Researcher: The target is an REase AHJR-like domain-containing protein from a Syntrophomonadaceae bacterium: MTGFVYYTILCRMIKKYQSQGYEIVTGKHPDYPDDIDHLLHSYRPDLVAHRNGSYLICDVETVETIDMNETIKHWELISNSKYSLDVALPINCYEHARSVAQKHQIQVLNWWKVLI

The starting binder is a nanobody, numbered sequentially along its chain: QVQLVESGGGSVQAGGSLRLSCAASGNTSNIIFMGWFRQGPGKEREGVASISSDGRFKYYTDSVKGRFTISQDNAKNTIYLQMNSLKPEDTAMYFCAGVEDTGDGEYQYNLKIYWGRGTQVTVSS

Predicted structure:
């Protein structure tokens, strides 16, 4: 179930960003390259989208990943960069994830909530 | 509004092959993702393979990589699971799932999962 939910959200976000005029640069989708060293050295985001010189990074989270130290480290890395962070997740995770982001002073541009 | 019907299950000996089909009918235009799950005796239902509606994304659980292939025929609204080199541990009820995008809210997506009734696959030693 976890992989199915994750990839469903990932594919839906690709569709959304493309509809907004973004180009998907890289991510954990097989149609896109998985090498992103030129953006965030060694960190591989779930999605990276680009439009008009601006980069948008979207992390897809699940109930299992919200409290992981690695998730918080990645969010801190993006928050301290020039890039914007979106988070996409199941709606039942949203209030907890928002609380975690607030606790760690993480700037999230958009929260994409998925009822599934 | 969407019905999923599996077929192609059966009994085979280890090393054999089966091809499962899942036909979708009803209002299928908003199906964005389809896949196969399985549930063995005394086990939780687990994802096996999935495919996006445009066919560009395919995912496989590790235990079936190299042996199972998911594919689609969009003209027939049908996905397939080619299962080769079958093992007794592949014995399970196999279920088709489909995800409908029922529409956007502001920064919210409503996705509905439809399930088929399942088709039994039994692999004997």
């Amino acid at each position: 179930m976890t992989g199915f939910v994750y990839y469903t959200i990932l594919c839906r976000m690709i569709k959304k960003y493309q509809s907004q005029g973004y180009e998907i640069v890289t991510g954990k989708h097989p149609d896109y390259p998985d090498d992103i060293d030129h953006l965030l050295h060694s960190y591989r985001p779930d999605l990276v989208a680009h439009r008009n010189g601006s980069y948008l990074i979207c992390d897809v989270e699940t109930v299992e990943t919200i409290d992981m130290n690695e998730t918080i480290k990645h969010w801190e890395l993006i928050s301290n960069s020039k890039y914007s962070l979106d988070v996409a997740l199941p709606i039942n995770c949203y209030e907890h994830a928002r609380s975690v982001a607030q606790k760690h002073q993480i700037q999230v541009l958009n929260w994409w909530k998925v009822l599934i | 509004q969407v019905q999923l019907v599996e077929s192609g299950g059966g009994s085979v000996q280890a090393g054999g092959s089966l091809r499962l089909s899942c036909a979708a009918s009803g209002n299928t235009s908003n199906i964005i993702f389809m896949g196969w799950f399985r549930q063995g005796p005394g086990k939780e239902r687990e994802g096996v393979a999935s495919i996006s509606s445009d066919g560009r994304f395919k995912y496989y659980t590790d235990s079936v990589k190299g042996r199972f292939t998911i594919s689609q025929d969009n003209a027939k609204n049908t996905i397939y699971l080619q299962m080769n080199s079958l093992k007794p541990e592949d014995t399970a009820m196999y279920f088709c799932a489909g995800v409908e995008d029922t529409g956007d809210g502001e920064y919210q997506y409503n996705l509905k999962i439809y399930w088929g009734r399942g088709t039994q696959v039994t692999v004997s030693s």

Where does it sit?

Modeller: CDR1 and CDR2 lie against the target's N-terminal helix, around F4, Y7, C11 and R12. CDR3 reaches that helix too, and pairs backbone to backbone with the target's C-terminal strand at K113 and L115. Every structure and outcome here is computed, not measured.

Researcher: Can a mutant with S52T and K58Y, in CDR2, out-bind the starting design?

Modeller: No, it is predicted to fall short. Position 52 only grazes the target, and 58 makes no lasting contact with either side chain. Yet the pose shifts: binder R56 loses its salt bridge to target D31, and binder F57 leaves target Y7. The start remains our working design.

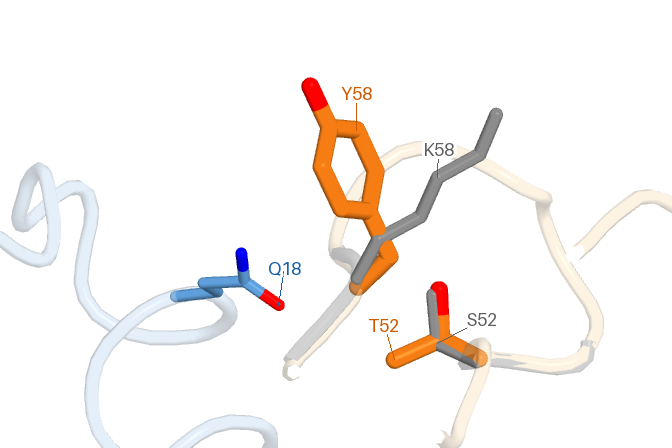
S52T and K58Y near target Q18, with the old binder overlaid on the new pose, old side chains gray, new ones orange and target residues blue. The close-ups each come from a single predicted structure, whose polar contacts are dashed; the text goes by what most predictions agree on, which may be fewer bonds.

Researcher: True or false: Y107V with Y109T, in CDR3, binds less tightly than the working design.

Modeller: True, as predicted. Binder 107 loses its packing on target N110 and W112 and its backbone hydrogen bond to K113. Threonine at 109 keeps the strand pairing but packs only on target R12. Either smaller side chain may leave too much surface uncovered.

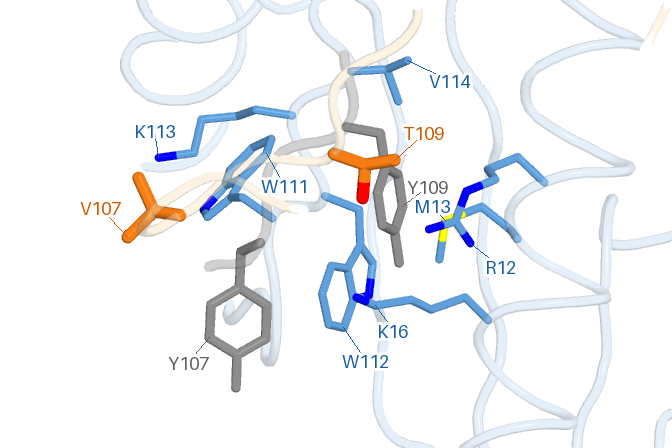
Y107V and Y109T by target R12, W112 and K113.

Researcher: Consider Y109I alone. Does it raise, lower or preserve binding?

Modeller: It raises predicted binding greatly, and this mutant becomes the working design. Isoleucine gives up tyrosine's contacts with target M13 and K16 but retains R12, W112, V114 and the backbone pairing. Lost contacts hardly explain a gain; perhaps a compact hydrophobic side chain fits better between helix and strand.

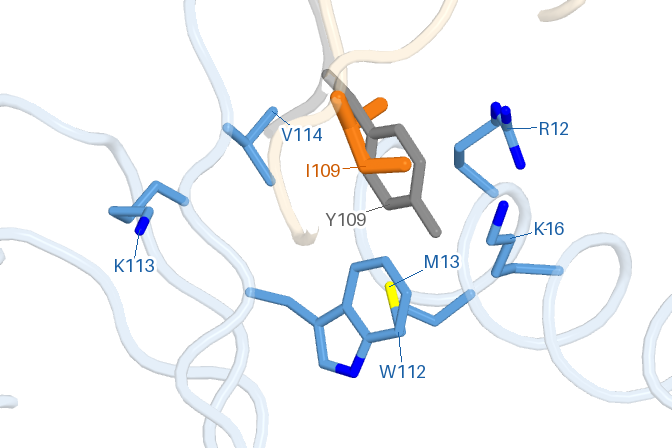
Y109I among target R12, M13, W112 and V114.

Researcher: I need something at least as good as the working design. Does F57Y with D101E clear that bar?

Modeller: No, it is expected to fall short. Tyrosine at 57 keeps target C11 and finds I14, but leaves Y7, H29 and P30. Glutamate in CDR3 adds a salt bridge to target K15 and keeps the one to R12, though it stops packing there. The extra charge pair doesn't rescue the combination.

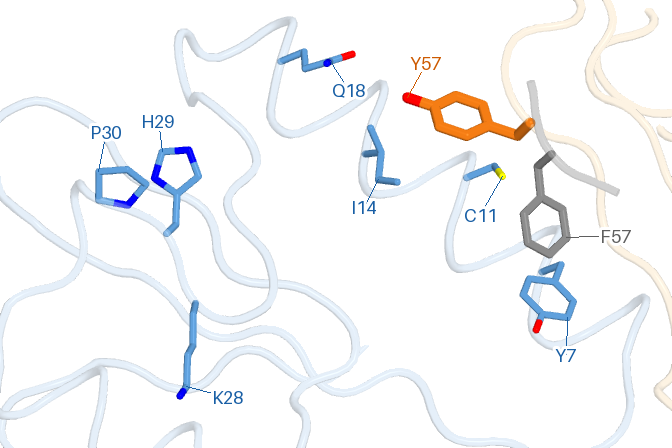
F57Y near target Y7, C11, I14 and H29.

Researcher: In what direction, if any, would I113T move binding?

Modeller: Predicted binding stays about level. This CDR3 isoleucine packs on the target's terminal I116, which threonine only brushes, so the contact seems to contribute little. We keep isoleucine.

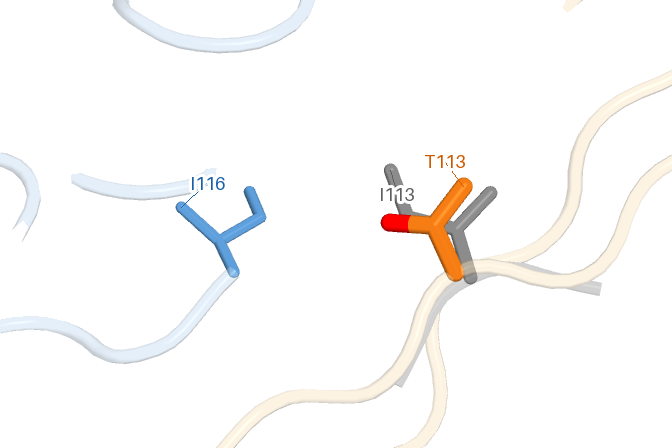
I113T beside target I116.

Researcher: Can F57N out-bind the working design?

Modeller: No, its predicted binding is weaker. Asparagine hydrogen-bonds to target H29 and still touches C11, but loses Y7 and P30. The new bond apparently cannot replace that nonpolar packing.

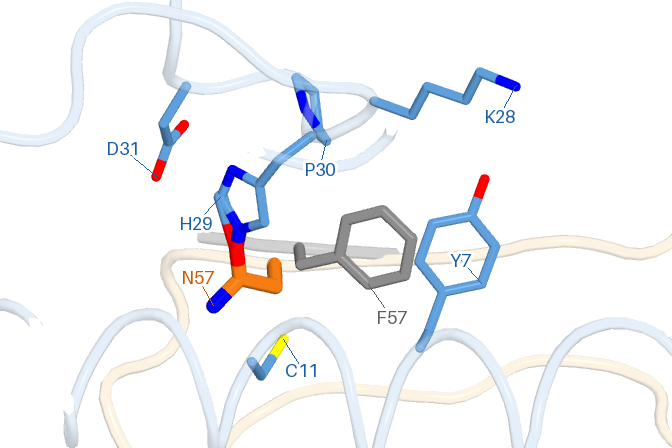
F57N among target Y7, C11, H29 and P30.

Researcher: True or false: I109V with I113Y binds less tightly.

Modeller: True, and the predicted drop is large. Valine, one carbon shorter, keeps the backbone pairing but loses target W112 and V114. Tyrosine at 113 adds target F4, while binder L111 loses target I116 and binder W115 loses target M1. Underfilling at 109 and crowding at 113 are both plausible causes.

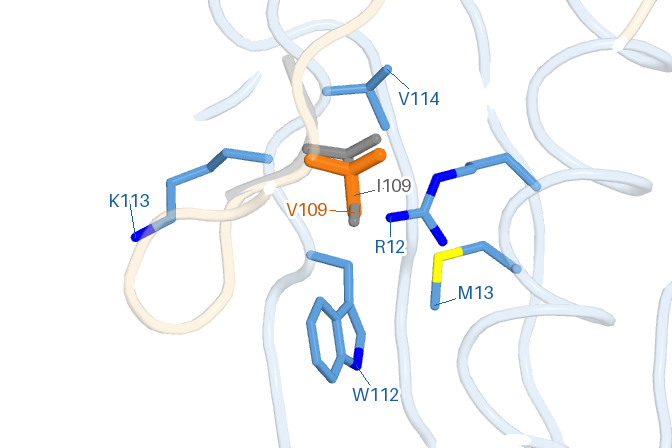
I109V near target R12, W112 and V114.

Researcher: Take F57L. Is binding raised, lowered or preserved?

Modeller: Roughly preserved, in the prediction. Leucine covers target Y7, C11, H29 and P30 just as phenylalanine does, suggesting this patch needs nonpolar bulk but not necessarily a ring. Phenylalanine stays.

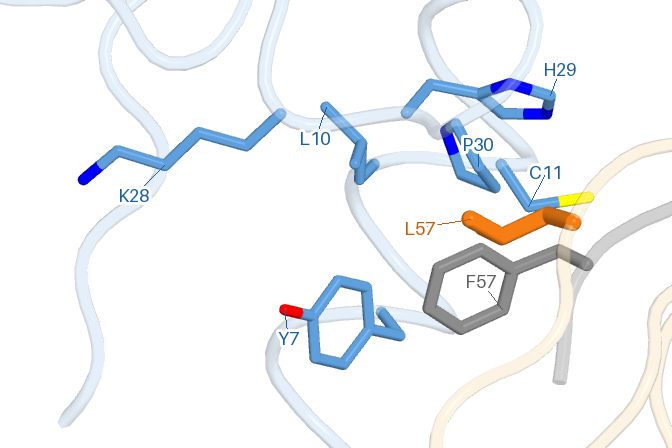
F57L against target Y7, C11, H29 and P30.

Researcher: Is S52T together with F57L at least as good as the working design?

Modeller: No, it is predicted to be far weaker. Threonine, like serine, just grazes target C11, but leucine now packs only on H29, and binder F37 loses target M1. Since F57L alone is tolerated, threonine's extra methyl may unsettle CDR2, by itself or in this pairing.

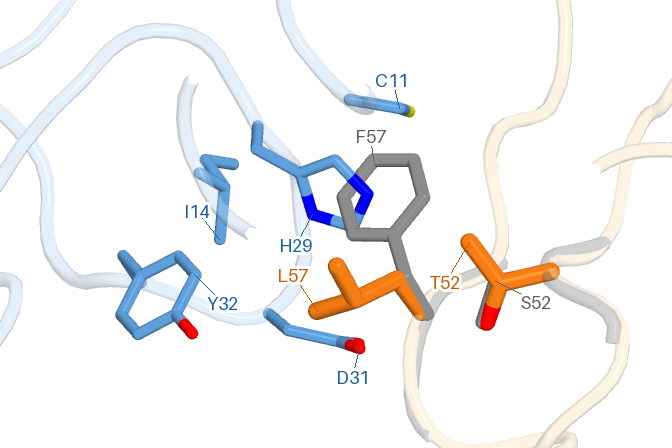
S52T and F57L near target C11 and H29, with the old binder overlaid on the new pose.

Researcher: Which way, if any, would Y59L move binding?

Modeller: Neither way appreciably, by the prediction. This CDR2 position loses target G3 but keeps Y7. Nearby, binder R56 gives up its salt bridge to target D31, while binder F57 gains target L10 and I14, so the changes may cancel.

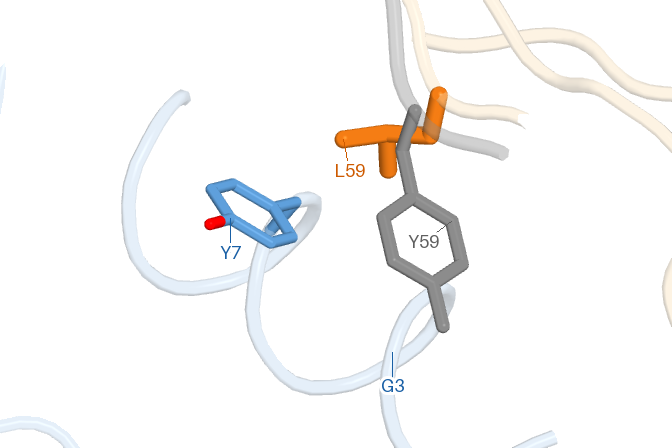
Y59L beside target G3 and Y7.

Researcher: Can Y59N out-bind the working design?

Modeller: No, it is a predicted tie. Asparagine also keeps target Y7 and loses G3. The position seems to accept polar and nonpolar side chains alike, and we retain tyrosine.

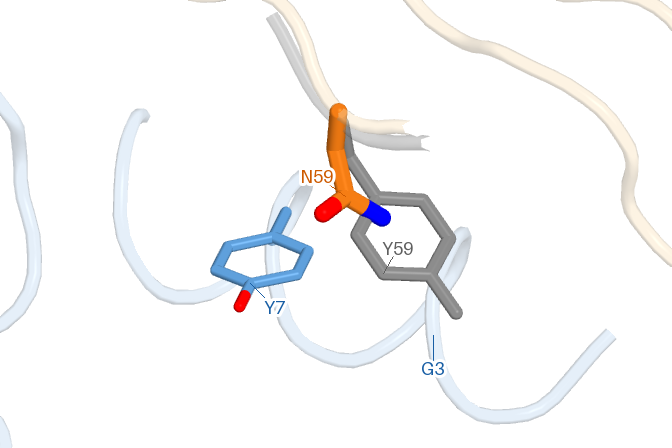
Y59N beside target G3 and Y7.

Researcher: True or false: L111P, in CDR3, weakens binding.

Modeller: True, the prediction is far worse, and the mutant can't be placed reliably, so its contacts are unknown. Leucine packs on target V114 and I116 and makes a backbone hydrogen bond with L115. Proline has no backbone NH and suits strands poorly, so it probably disrupts that pairing.

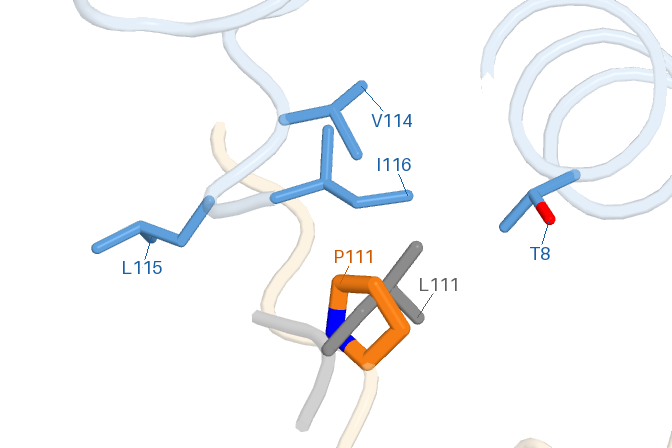
L111P near target V114, L115 and I116.

Researcher: Consider Y107I with I113T. Do they raise, lower or preserve binding?

Modeller: They lower predicted binding sharply. Isoleucine at 107 keeps target W112 and the backbone bond to K113, but loses tyrosine's packing and hydrogen bond with target N110. Threonine again only brushes target I116. As I113T alone is neutral, losing the tyrosine is the likelier cause.

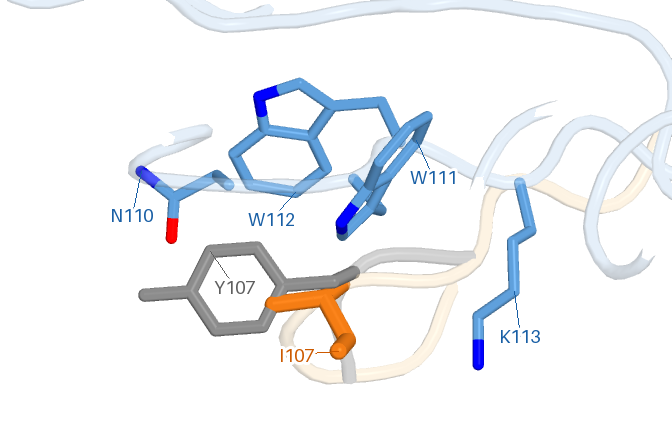
Y107I near target N110, W112 and K113.

Researcher: Does F33M with N110Y at least match the working design?

Modeller: Yes, it is predicted to surpass it, and both mutations carry forward. In CDR1, methionine keeps target F4, Y7 and T8 but releases C11. In CDR3, tyrosine packs on target L115, which asparagine hardly reaches. Binder F57 also trades target P30 for L10 and I14, and binder R56 leaves target D31. Better nonpolar packing may explain the gain, but neither mutation can be credited separately.

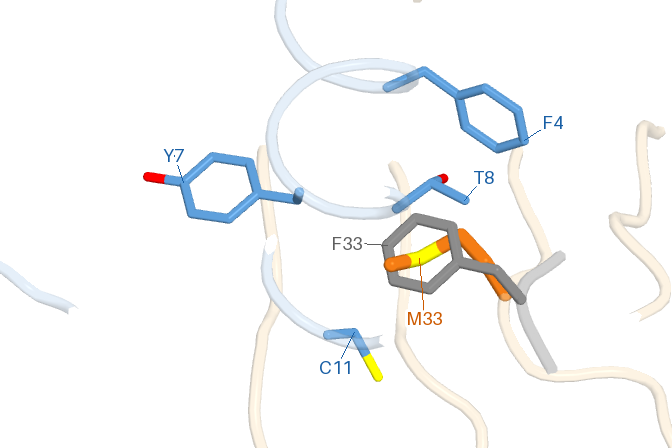
F33M against target F4, Y7, T8 and C11.

Researcher: On this background, where would I113T move binding?

Modeller: Predicted binding again stays about the same, despite the looser contact with target I116. Isoleucine remains.

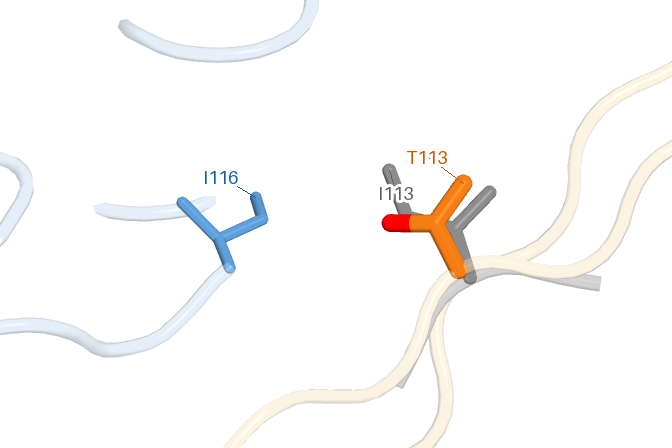
I113T beside target I116.

Researcher: Which design is best overall?

Modeller: The one carrying F33M, Y109I and N110Y, with a confidently modelled interface and far better predicted binding than the start: QVQLVESGGGSVQAGGSLRLSCAASGNTSNIIMMGWFRQGPGKEREGVASISSDGRFKYYTDSVKGRFTISQDNAKNTIYLQMNSLKPEDTAMYFCAGVEDTGDGEYQIYLKIYWGRGTQVTVSS

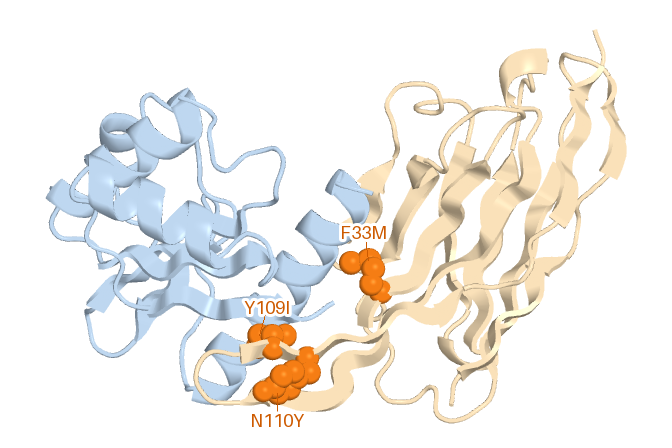
The final complex, target pale blue and binder pale orange, with side chains that differ from the start as orange spheres.

Researcher: So what does this target want from a binder?

Modeller: The predictions favor a CDR3 that pairs with the target's strand while filling the space beside its helix. That means binder Y107 against target N110 and W112, isoleucine at 109 against target R12, W112 and V114, and leucine at 111 continuing the backbone pairing. They favor phenylalanine or leucine at binder 57 and, as a pair, methionine at 33 on the helix and tyrosine at 110 on target L115. Binder D101 and D104 complement target R12, K15 and K16, though their individual worth is untested.

Binder 59 tolerates leucine or asparagine, and 113 threonine. The predictions disfavor proline at 111 and asparagine at 57. With less certainty, because these appear only in combinations, they also disfavor threonine at 52, replacing tyrosine at 107, and anything smaller than isoleucine at 109.